# Designing a minibinder for Sesquipedalian-1

The target is Sesquipedalian-1: MKINEKNLCVFATSPPFDCEGFLNKRGEINKAFQRRYFVLKGNLLFYFEKKGDREPLGLIIVEGCTIELSEESDQYCFEIAFNGNRTYILSADSQEMMENWMKALTCAGYEYKKLVVAELQRQLEEIEFSRNSKL

The starting binder is: QSFEEIFATIESLTDSDEKAAYIRENIERILIALYYGKELLEARKKGEDVDGLRLVPGTQEFRFR

This is the structural model for those sequences.
């Protein structure tokens, strides 16, 4: 499997997603928020100019960061804080949307995903064992 | 789709073949995502672009052109 723009565009637009929806993303220099459509798949956070676009504007790798509430806006604001790197400031349209995004992003990292895979594998093995034991 | 929703879906399925297929599908999807994430972090560590993507300096972000 090759990693390139085309394969990532297909990946970013192919359901299912861990989380998706509109968020307002603040610029680093100009503190104005810009509305973007976000898609989380694994630890890859893609964002698009518009919902339904075939190609993202960018992707952010959600590793080695903390997800925290932010006071940078009056509205449901949180941040993705990378130690020693850019901090991303995002705001949602509601409390529920903010909470869903913060939970999804907190669970995005490699170590947590490995635990999820291990549990899925354990359940798969249990099903295989139960089949062999039943009439 | 959250992990709680995935596990709730598994629990709601009554057919063991459907359960196993759903579990395998989710394992594969997660592993593909982790593969991409690992490869992109490796490229960032080297300070390299990925084919058709540009690394944004001082970040863990790549831009599409």
């Amino acid at each position: 499997m090759k990693i390139n723009e085309k394969n990532l565009c297909v990946f970013a637009t192919s359901p299912p997603f861990d989380c998706e929806g509109f968020l307002n993303k603040r610029g680093e220099i100009n503190k104005a928020f810009q509305r973007r459509y976000f898609v989380l798949k694994g630890n890859l956070l893609f964002y698009f100019e518009k919902k339904g676009d075939r190609e993202p504007l960018g992707l952010i790798i959600v590793e080695g960061c903390t997800i925290e509430l932010s006071e940078e806006s009056d509205q449901y604001c949180f941040e993705i804080a990378f130690n020693g790197n850019r901090t991303y400031i995002l705001s949602a349209d509601s409390q529920e949307m903010m909470e869903n995004w913060m939970k999804a992003l907190t669970c995005a990292g490699y170590e947590y995903k490995k635990l999820v895979v291990a549990e899925l594998q354990r359940q798969l093995e249990e099903i295989e064992f139960s089949r062999n034991s039943k009439l | 789709q959250s992990f709680e929703e995935i596990f709730a879906t598994i629990e709601s399925l009554t057919d063991s073949d459907e359960k196993a297929a759903y579990i395998r599908e989710n394992i594969e999807r997660i592993l593909i995502a982790l593969y991409y994430g690992k490869e992109l972090l490796e490229a960032r560590k080297k300070g390299e672009d990925v084919d058709g993507l540009r690394l944004v300096p001082g970040t863990q972000e790549f831009r599409f052109r």

All structures and outcomes here are computed predictions, with nothing measured in a lab.

1. What does mutating the binder with Ile27→Leu/Leu40→Gln/Glu61→Gln do? It brings a large predicted loss, so the start remains the running best. Gln40 puts a polar amide among the target's Leu8, Leu44 and Ile61, probably a poor match for such greasy neighbours. Gln61 keeps the hydrogen bonds to target Tyr47 and Tyr88 but loses its charge, while Leu27 holds its contacts and adds target Val117. Any of the three could contribute.

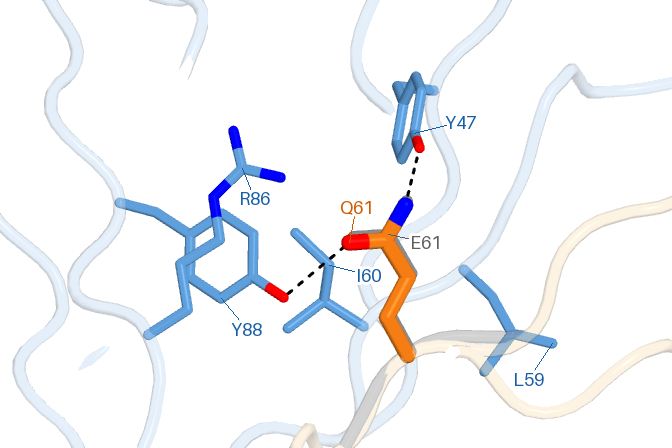
Binder Glu61→Gln, with the old side chain in gray, the new in orange, and target residues including Tyr47, Arg86 and Tyr88 in blue. Dashes in these pictures mark polar contacts in a single prediction; the discussion ignores those that don't recur across predictions.

2. How does Ser2→Glu/Ala20→Phe/Phe62→Ile fare? It ranks worse and is dropped. Phe20 spreads over target Leu124, Ile127, Glu128 and Arg131, but Ile62 no longer reaches target Ile61. Glu2 forms a salt bridge with target Lys113 while sitting near the like-charged Asp18, and binder Gln1 loses its backbone hydrogen bonds. These costs may outweigh the added packing.

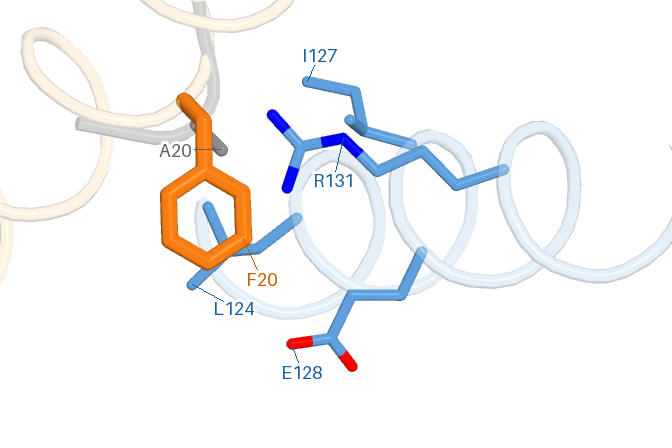
Binder Ala20→Phe with target Leu124, Ile127, Glu128 and Arg131.

3. What comes of Leu53→Gln/Phe62→Val/Phe64→Ser? The ranking hardly moves, and the start is kept. Gln53 and Val62 have no lasting hold on the target, and Ser64 gives up the ring's broad contact with target residues including Leu8, Phe46 and Pro56. The binder shifts, however, bringing its Arg44 against target Ile61 and its Val56 against target Asn4, which may compensate.

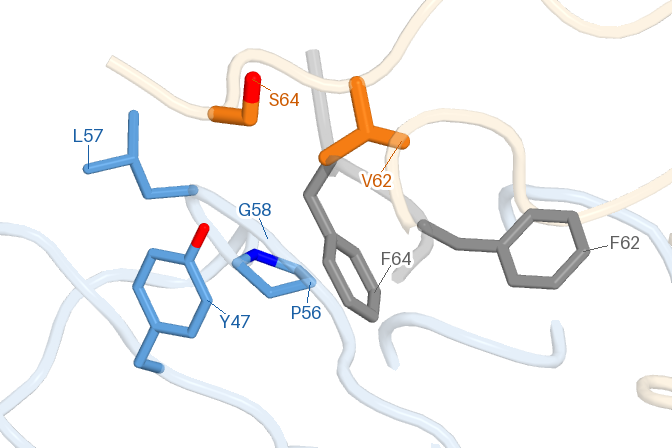
Binder Phe64→Ser and Phe62→Val with target Tyr47, Pro56, Leu57 and Gly58, the old binder overlaid on the new pose.

4. Does Glu4→Leu/Ser16→Asp/Phe64→Tyr make a difference? It is predicted to be tolerated, without displacing the running best. Leu4 cannot keep the salt bridge to target Lys103, and Asp16 trades a backbone hydrogen bond to target Arg131 for contact with Ile127. Tyr64 packs less widely but hydrogen-bonds to the backbone of target Glu5 and Cys9, perhaps an even exchange.

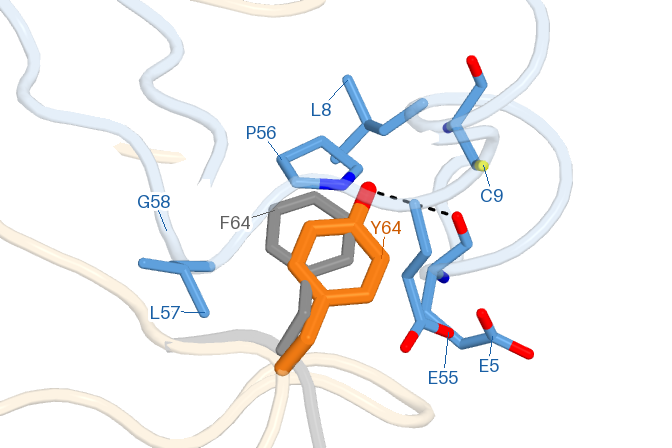
Binder Phe64→Tyr with target Glu5, Leu8, Cys9 and Glu55 through Gly58.

5. Where does Ile23→Thr/Gly58→Glu/Gln60→Leu land? It ranks about level with the start and is not adopted. The smaller Thr23 still meets target Leu120 and Leu124, though not Gln123, and Glu58 stays on the fringe. Leu60 lacks the amide that bonded to the backbone of target Ile61 and Glu63, but its main-chain bond to Ile61 and contact with Phe82 survive and may suffice.

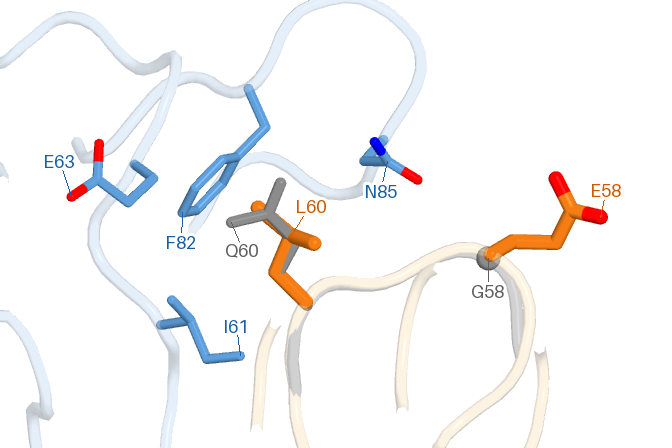
Binder Gln60→Leu and Gly58→Glu with target Ile61, Glu63, Phe82 and Asn85.

6. What is the effect of Gln1→Met/Gly37→Ala/Phe62→Trp? This design outperforms the start in silico and becomes the running best. Ala37 rests a methyl group on target Leu44, which glycine only grazed, and alanine generally steadies a helix. Met1 keeps the backbone bonds to target Phe17 and Asp18, while Trp62 stays paired with target Leu59 but leaves Ile61. Binder Glu61 also gains a salt bridge to target Arg86. This round alone cannot assign the credit.

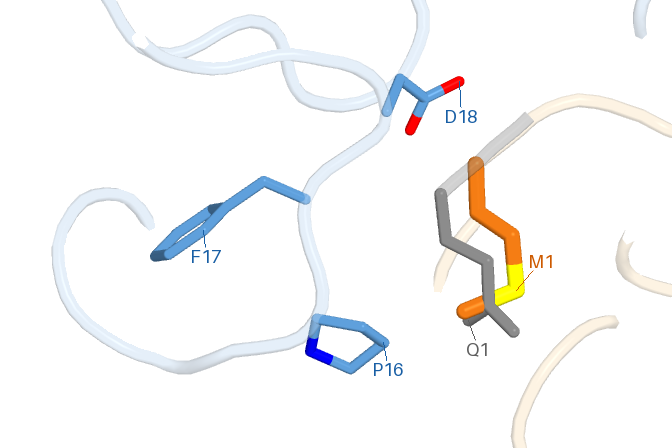
Binder Gln1→Met with target Pro16, Phe17 and Asp18.

7. How does the design respond to Phe7→Ala/Leu40→Gly/Glu61→Lys? These mutations are expected to hurt and are left behind. Ala7 loses touch with target Gln123, and Gly40 removes the side chain that lay against target Ile3, Leu59 and Ile61. Lys61 replaces the salt bridge with a positive charge near target Lys25 and Arg86. Both lost packing and repulsion are plausible causes.

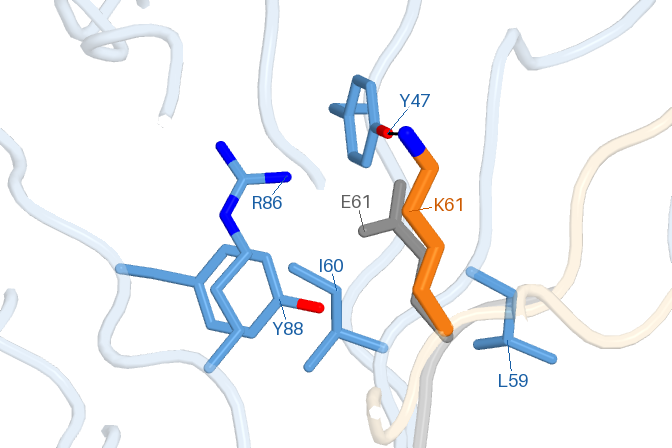
Binder Glu61→Lys with target Tyr47, Ile60, Arg86 and Tyr88.

8. What happens with Leu34→Phe/Leu40→Val/Leu41→Glu? The design ranks far worse, and the running best stands. Phe34 adds target Asn43 and Gly109 to its contacts, but the shorter Val40 falls away from target Leu59, and the charged Glu41 lets go of target Ile61. Binder Gln60 also loses hydrogen bonds. Thinner hydrophobic cover on this target strand may be responsible.

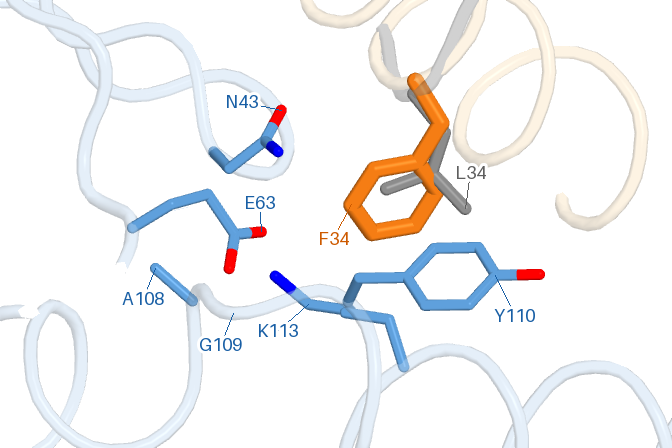
Binder Leu34→Phe with target Asn43, Gly109, Tyr110 and Lys113.

9. How does Tyr35→His/Trp62→Phe/Arg65→Asn compare? It is essentially a tie, so nothing is carried forward. His35 keeps the hydrogen bond to the backbone of target Met1, though not the packing, and Phe62 regains target Ile61. Position 65 only skims the target with either side chain. Preserving the hydrogen bonds at positions 35 and 62 may be enough.

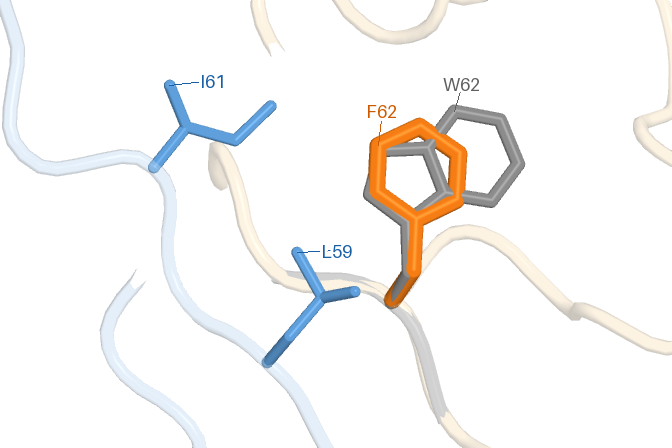
Binder Trp62→Phe with target Leu59 and Ile61.

10. Does Asp17→Glu/Ile32→Leu/Arg44→Ser move the ranking? No real change is predicted, and the running best stays. Glu17 loses the salt bridge to target Arg131, suggesting that this pairing is dispensable. Leu32 covers target Met1 and Phe11 as isoleucine did, and Ser44 gives up only a glancing contact with target Asn85.

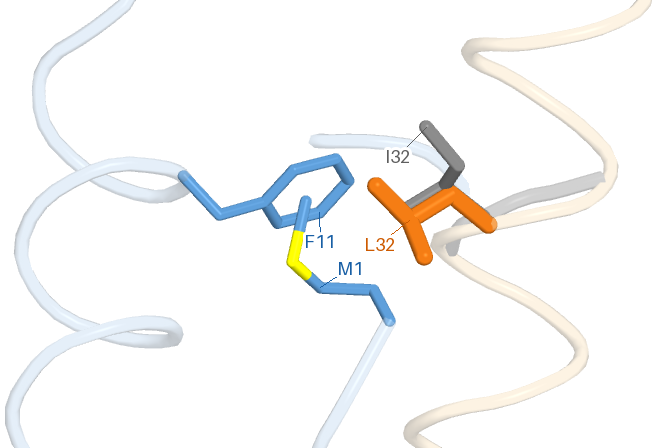
Binder Ile32→Leu with target Met1 and Phe11.

11. What follows from Arg24→Tyr/Leu34→Gln/Gly58→Thr? The set is neutral in silico and is not kept. Tyr24 stays on target Leu124 and swaps a salt bridge to Glu128 for a hydrogen bond, a cost perhaps offset by removing a positive charge near target Arg131. Gln34 retains target Tyr110 but not Lys113, and Thr58 remains peripheral.

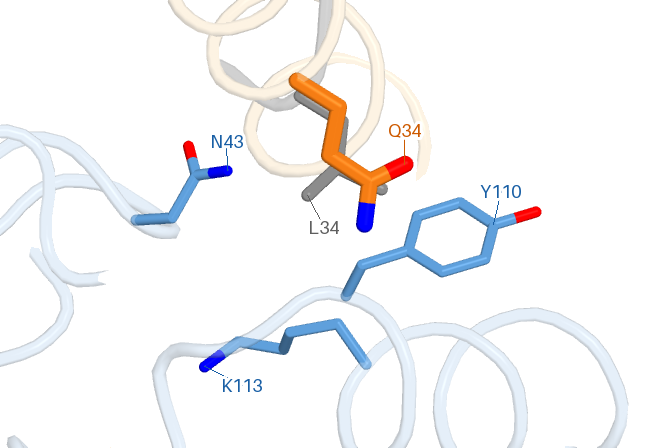
Binder Leu34→Gln with target Asn43, Tyr110 and Lys113.

12. How does Phe3→Ala/Asn26→Ser/Arg65→Asn turn out? It yields a predicted gain, and all three mutations join the running best. Where the ring lay on target Val116 and Glu119, Ala3 meets Tyr112 and Val116. Binder Phe7 now reaches target Val116 too, so the smaller residue may let the first helix settle more comfortably. Positions 26 and 65 hardly contact the target before or after, but their share cannot be separated out.

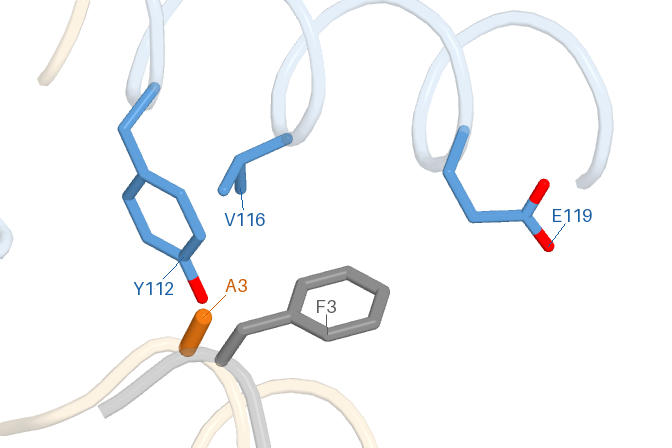
Binder Phe3→Ala with target Tyr112, Val116 and Glu119.

13. What does Ile32→Leu/Tyr36→Phe/Trp62→Phe change? It ranks about the same and is set aside. Phe36 sits among the same target residues as tyrosine, namely Met1, Ile3, Leu8, Phe11 and Leu44, so this largely hydrophobic patch appears not to need the hydroxyl. Leu32 preserves its contacts, and Phe62 again adds target Ile61.

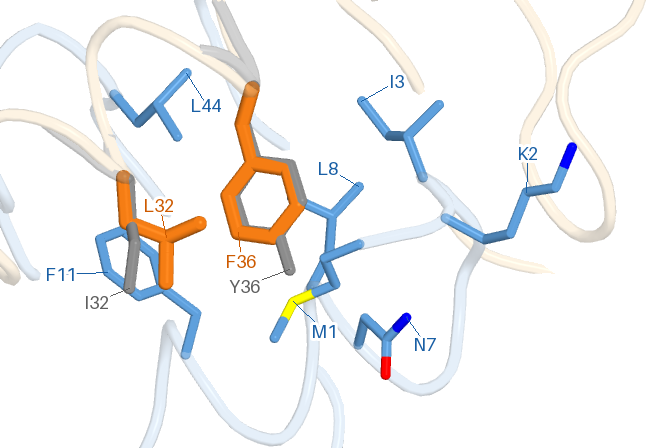
Binder Tyr36→Phe and Ile32→Leu with target Met1, Ile3, Leu8, Phe11 and Leu44.

14. Where does Ile30→Tyr/Glu61→Val/Trp62→Thr leave the design? It underperforms by a wide margin in silico and is discarded. Val61 cannot make glutamate's bonds to target Tyr47, Tyr88 and Arg86, and it takes over the backbone pairing with target Leu59 from position 62. Binder Gln60 comes unpaired from target Ile61, suggesting that the strand slips out of register. The bulkier Tyr30 adds a hydrogen bond to target Asp18, with an unknown effect of its own.

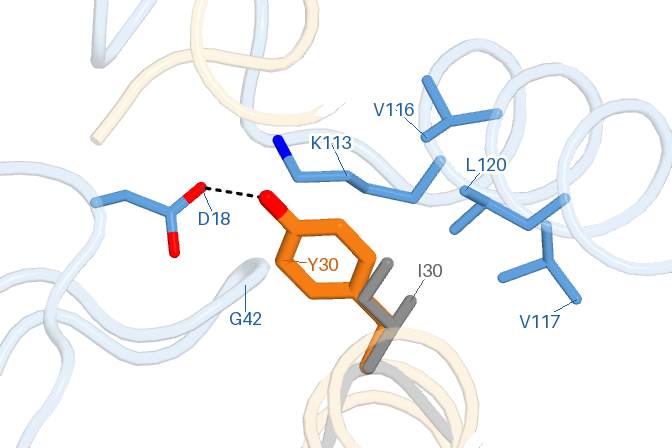
Binder Ile30→Tyr with target Asp18, Gly42, Lys113, Val116 and Val117.

15. What is predicted for Ala33→Gly/Leu40→Lys/Glu61→Tyr? The combination is predicted to be highly damaging, leaving the running best in place. Gly33 all but loses target Phe11. Lys40 still reaches target Ile3, Leu59 and Ile61, but brings a charge to a nonpolar surface. Tyr61 keeps a hydrogen bond to target Tyr47 while losing the one to Tyr88 and the salt bridge to Arg86. Each is a plausible cost.

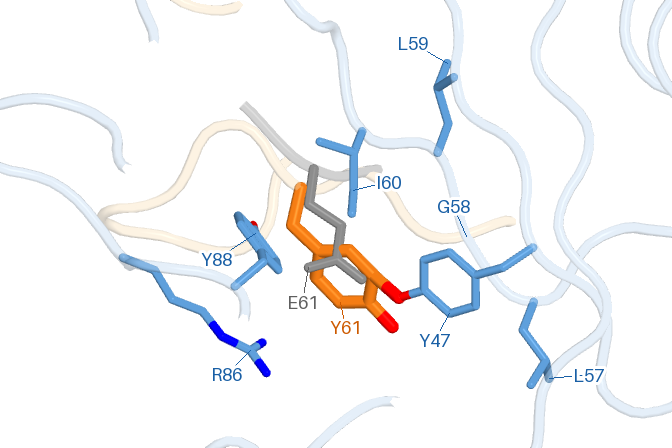
Binder Glu61→Tyr with target Tyr47, Ile60, Arg86 and Tyr88.

16. How does Ile32→Leu/Ala37→Gly/Trp62→Phe perform? It ranks worse and is not retained. The mutations at 32 and 62 make the same contacts as in round 13, where they are tolerated, so suspicion falls on Gly37. Its contacts do not explain the loss, since both alanine and glycine only brush target Asn43, Leu44 and Ile61 here. Glycine may instead loosen the binder's long helix.

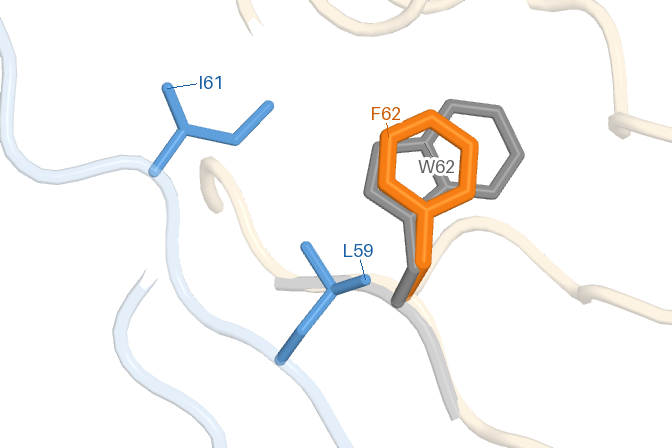
Binder Trp62→Phe beside target Leu59 and Ile61.

17. And what of Ile32→Leu/Tyr35→His/Trp62→Phe? It comes out even with the running best, which is kept. Leu32 and His35 largely withdraw from target Met1, while Phe62 touches target Leu59 and Ile61. Binder Glu61 loses its salt bridge to target Arg86, as in round 16, so that loss alone seems affordable. This strengthens the case against Gly37.

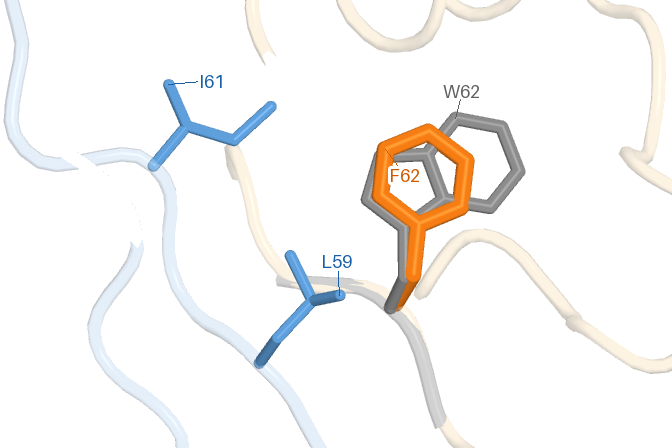
Target Leu59 and Ile61 alongside binder Trp62→Phe.

18. What results from Ile32→Leu/Arg44→Ser/Arg63→Tyr? Neither gain nor loss is predicted, and the mutations are not taken up. Tyr63 gives up a hydrogen bond to target Tyr47 but also removes a positive charge near target Arg86, effects that may cancel. Leu32 and Ser44 behave as in round 10.

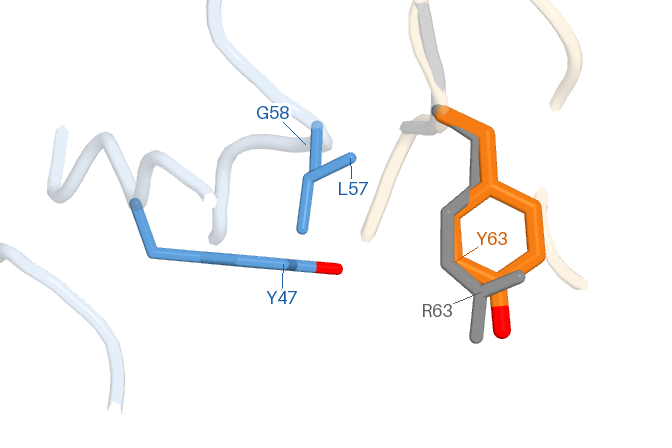
Binder Arg63→Tyr with target Tyr47, Leu57 and Gly58.

The best design overall comes from round 12 and carries Gln1→Met/Phe3→Ala/Asn26→Ser/Gly37→Ala/Phe62→Trp/Arg65→Asn. It ranks far better than the start, and its interface is predicted with confidence.

Its sequence is: MSAEEIFATIESLTDSDEKAAYIRESIERILIALYYAKELLEARKKGEDVDGLRLVPGTQEWRFN

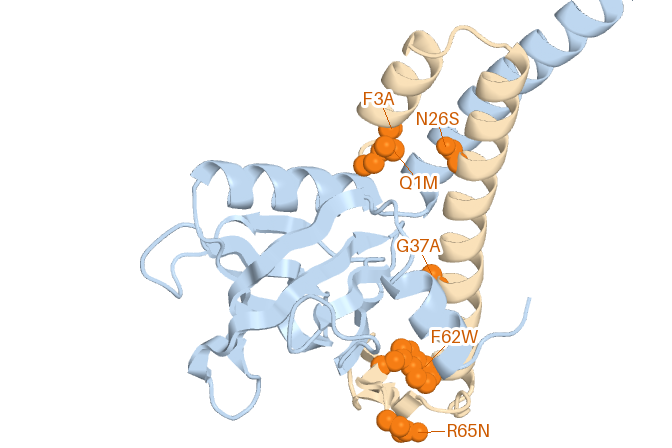
The whole final complex, with the target in pale blue, the binder in pale orange, and side chains that differ from the start as orange spheres.

Against this target, the predictions favor a long helix with a hydrophobic face, together with a strand paired along target Leu57, Leu59 and Ile61. Binder positions 40 and 61 appear central: leucine at 40 to cover target Ile3, Leu59 and Ile61, and glutamate at 61 to meet target Tyr47, Tyr88 and Arg86. Every round that changes either ranks worse, although always with other mutations present.

The predictions also favor alanine over glycine at binder position 37, and possibly a small residue at 3. Either tyrosine or phenylalanine suits 36, isoleucine or leucine suits 32, and tryptophan or phenylalanine suits 62. Binder positions 17, 24, 35, 44, 58 and 63 accept the substitutions tried. The changes to avoid are polar, charged or smaller residues at 40, replacement of Glu61, and glycine within the long helix. Extra contacts from large rings at 20, 30 or 34 do not rescue the designs that carry them.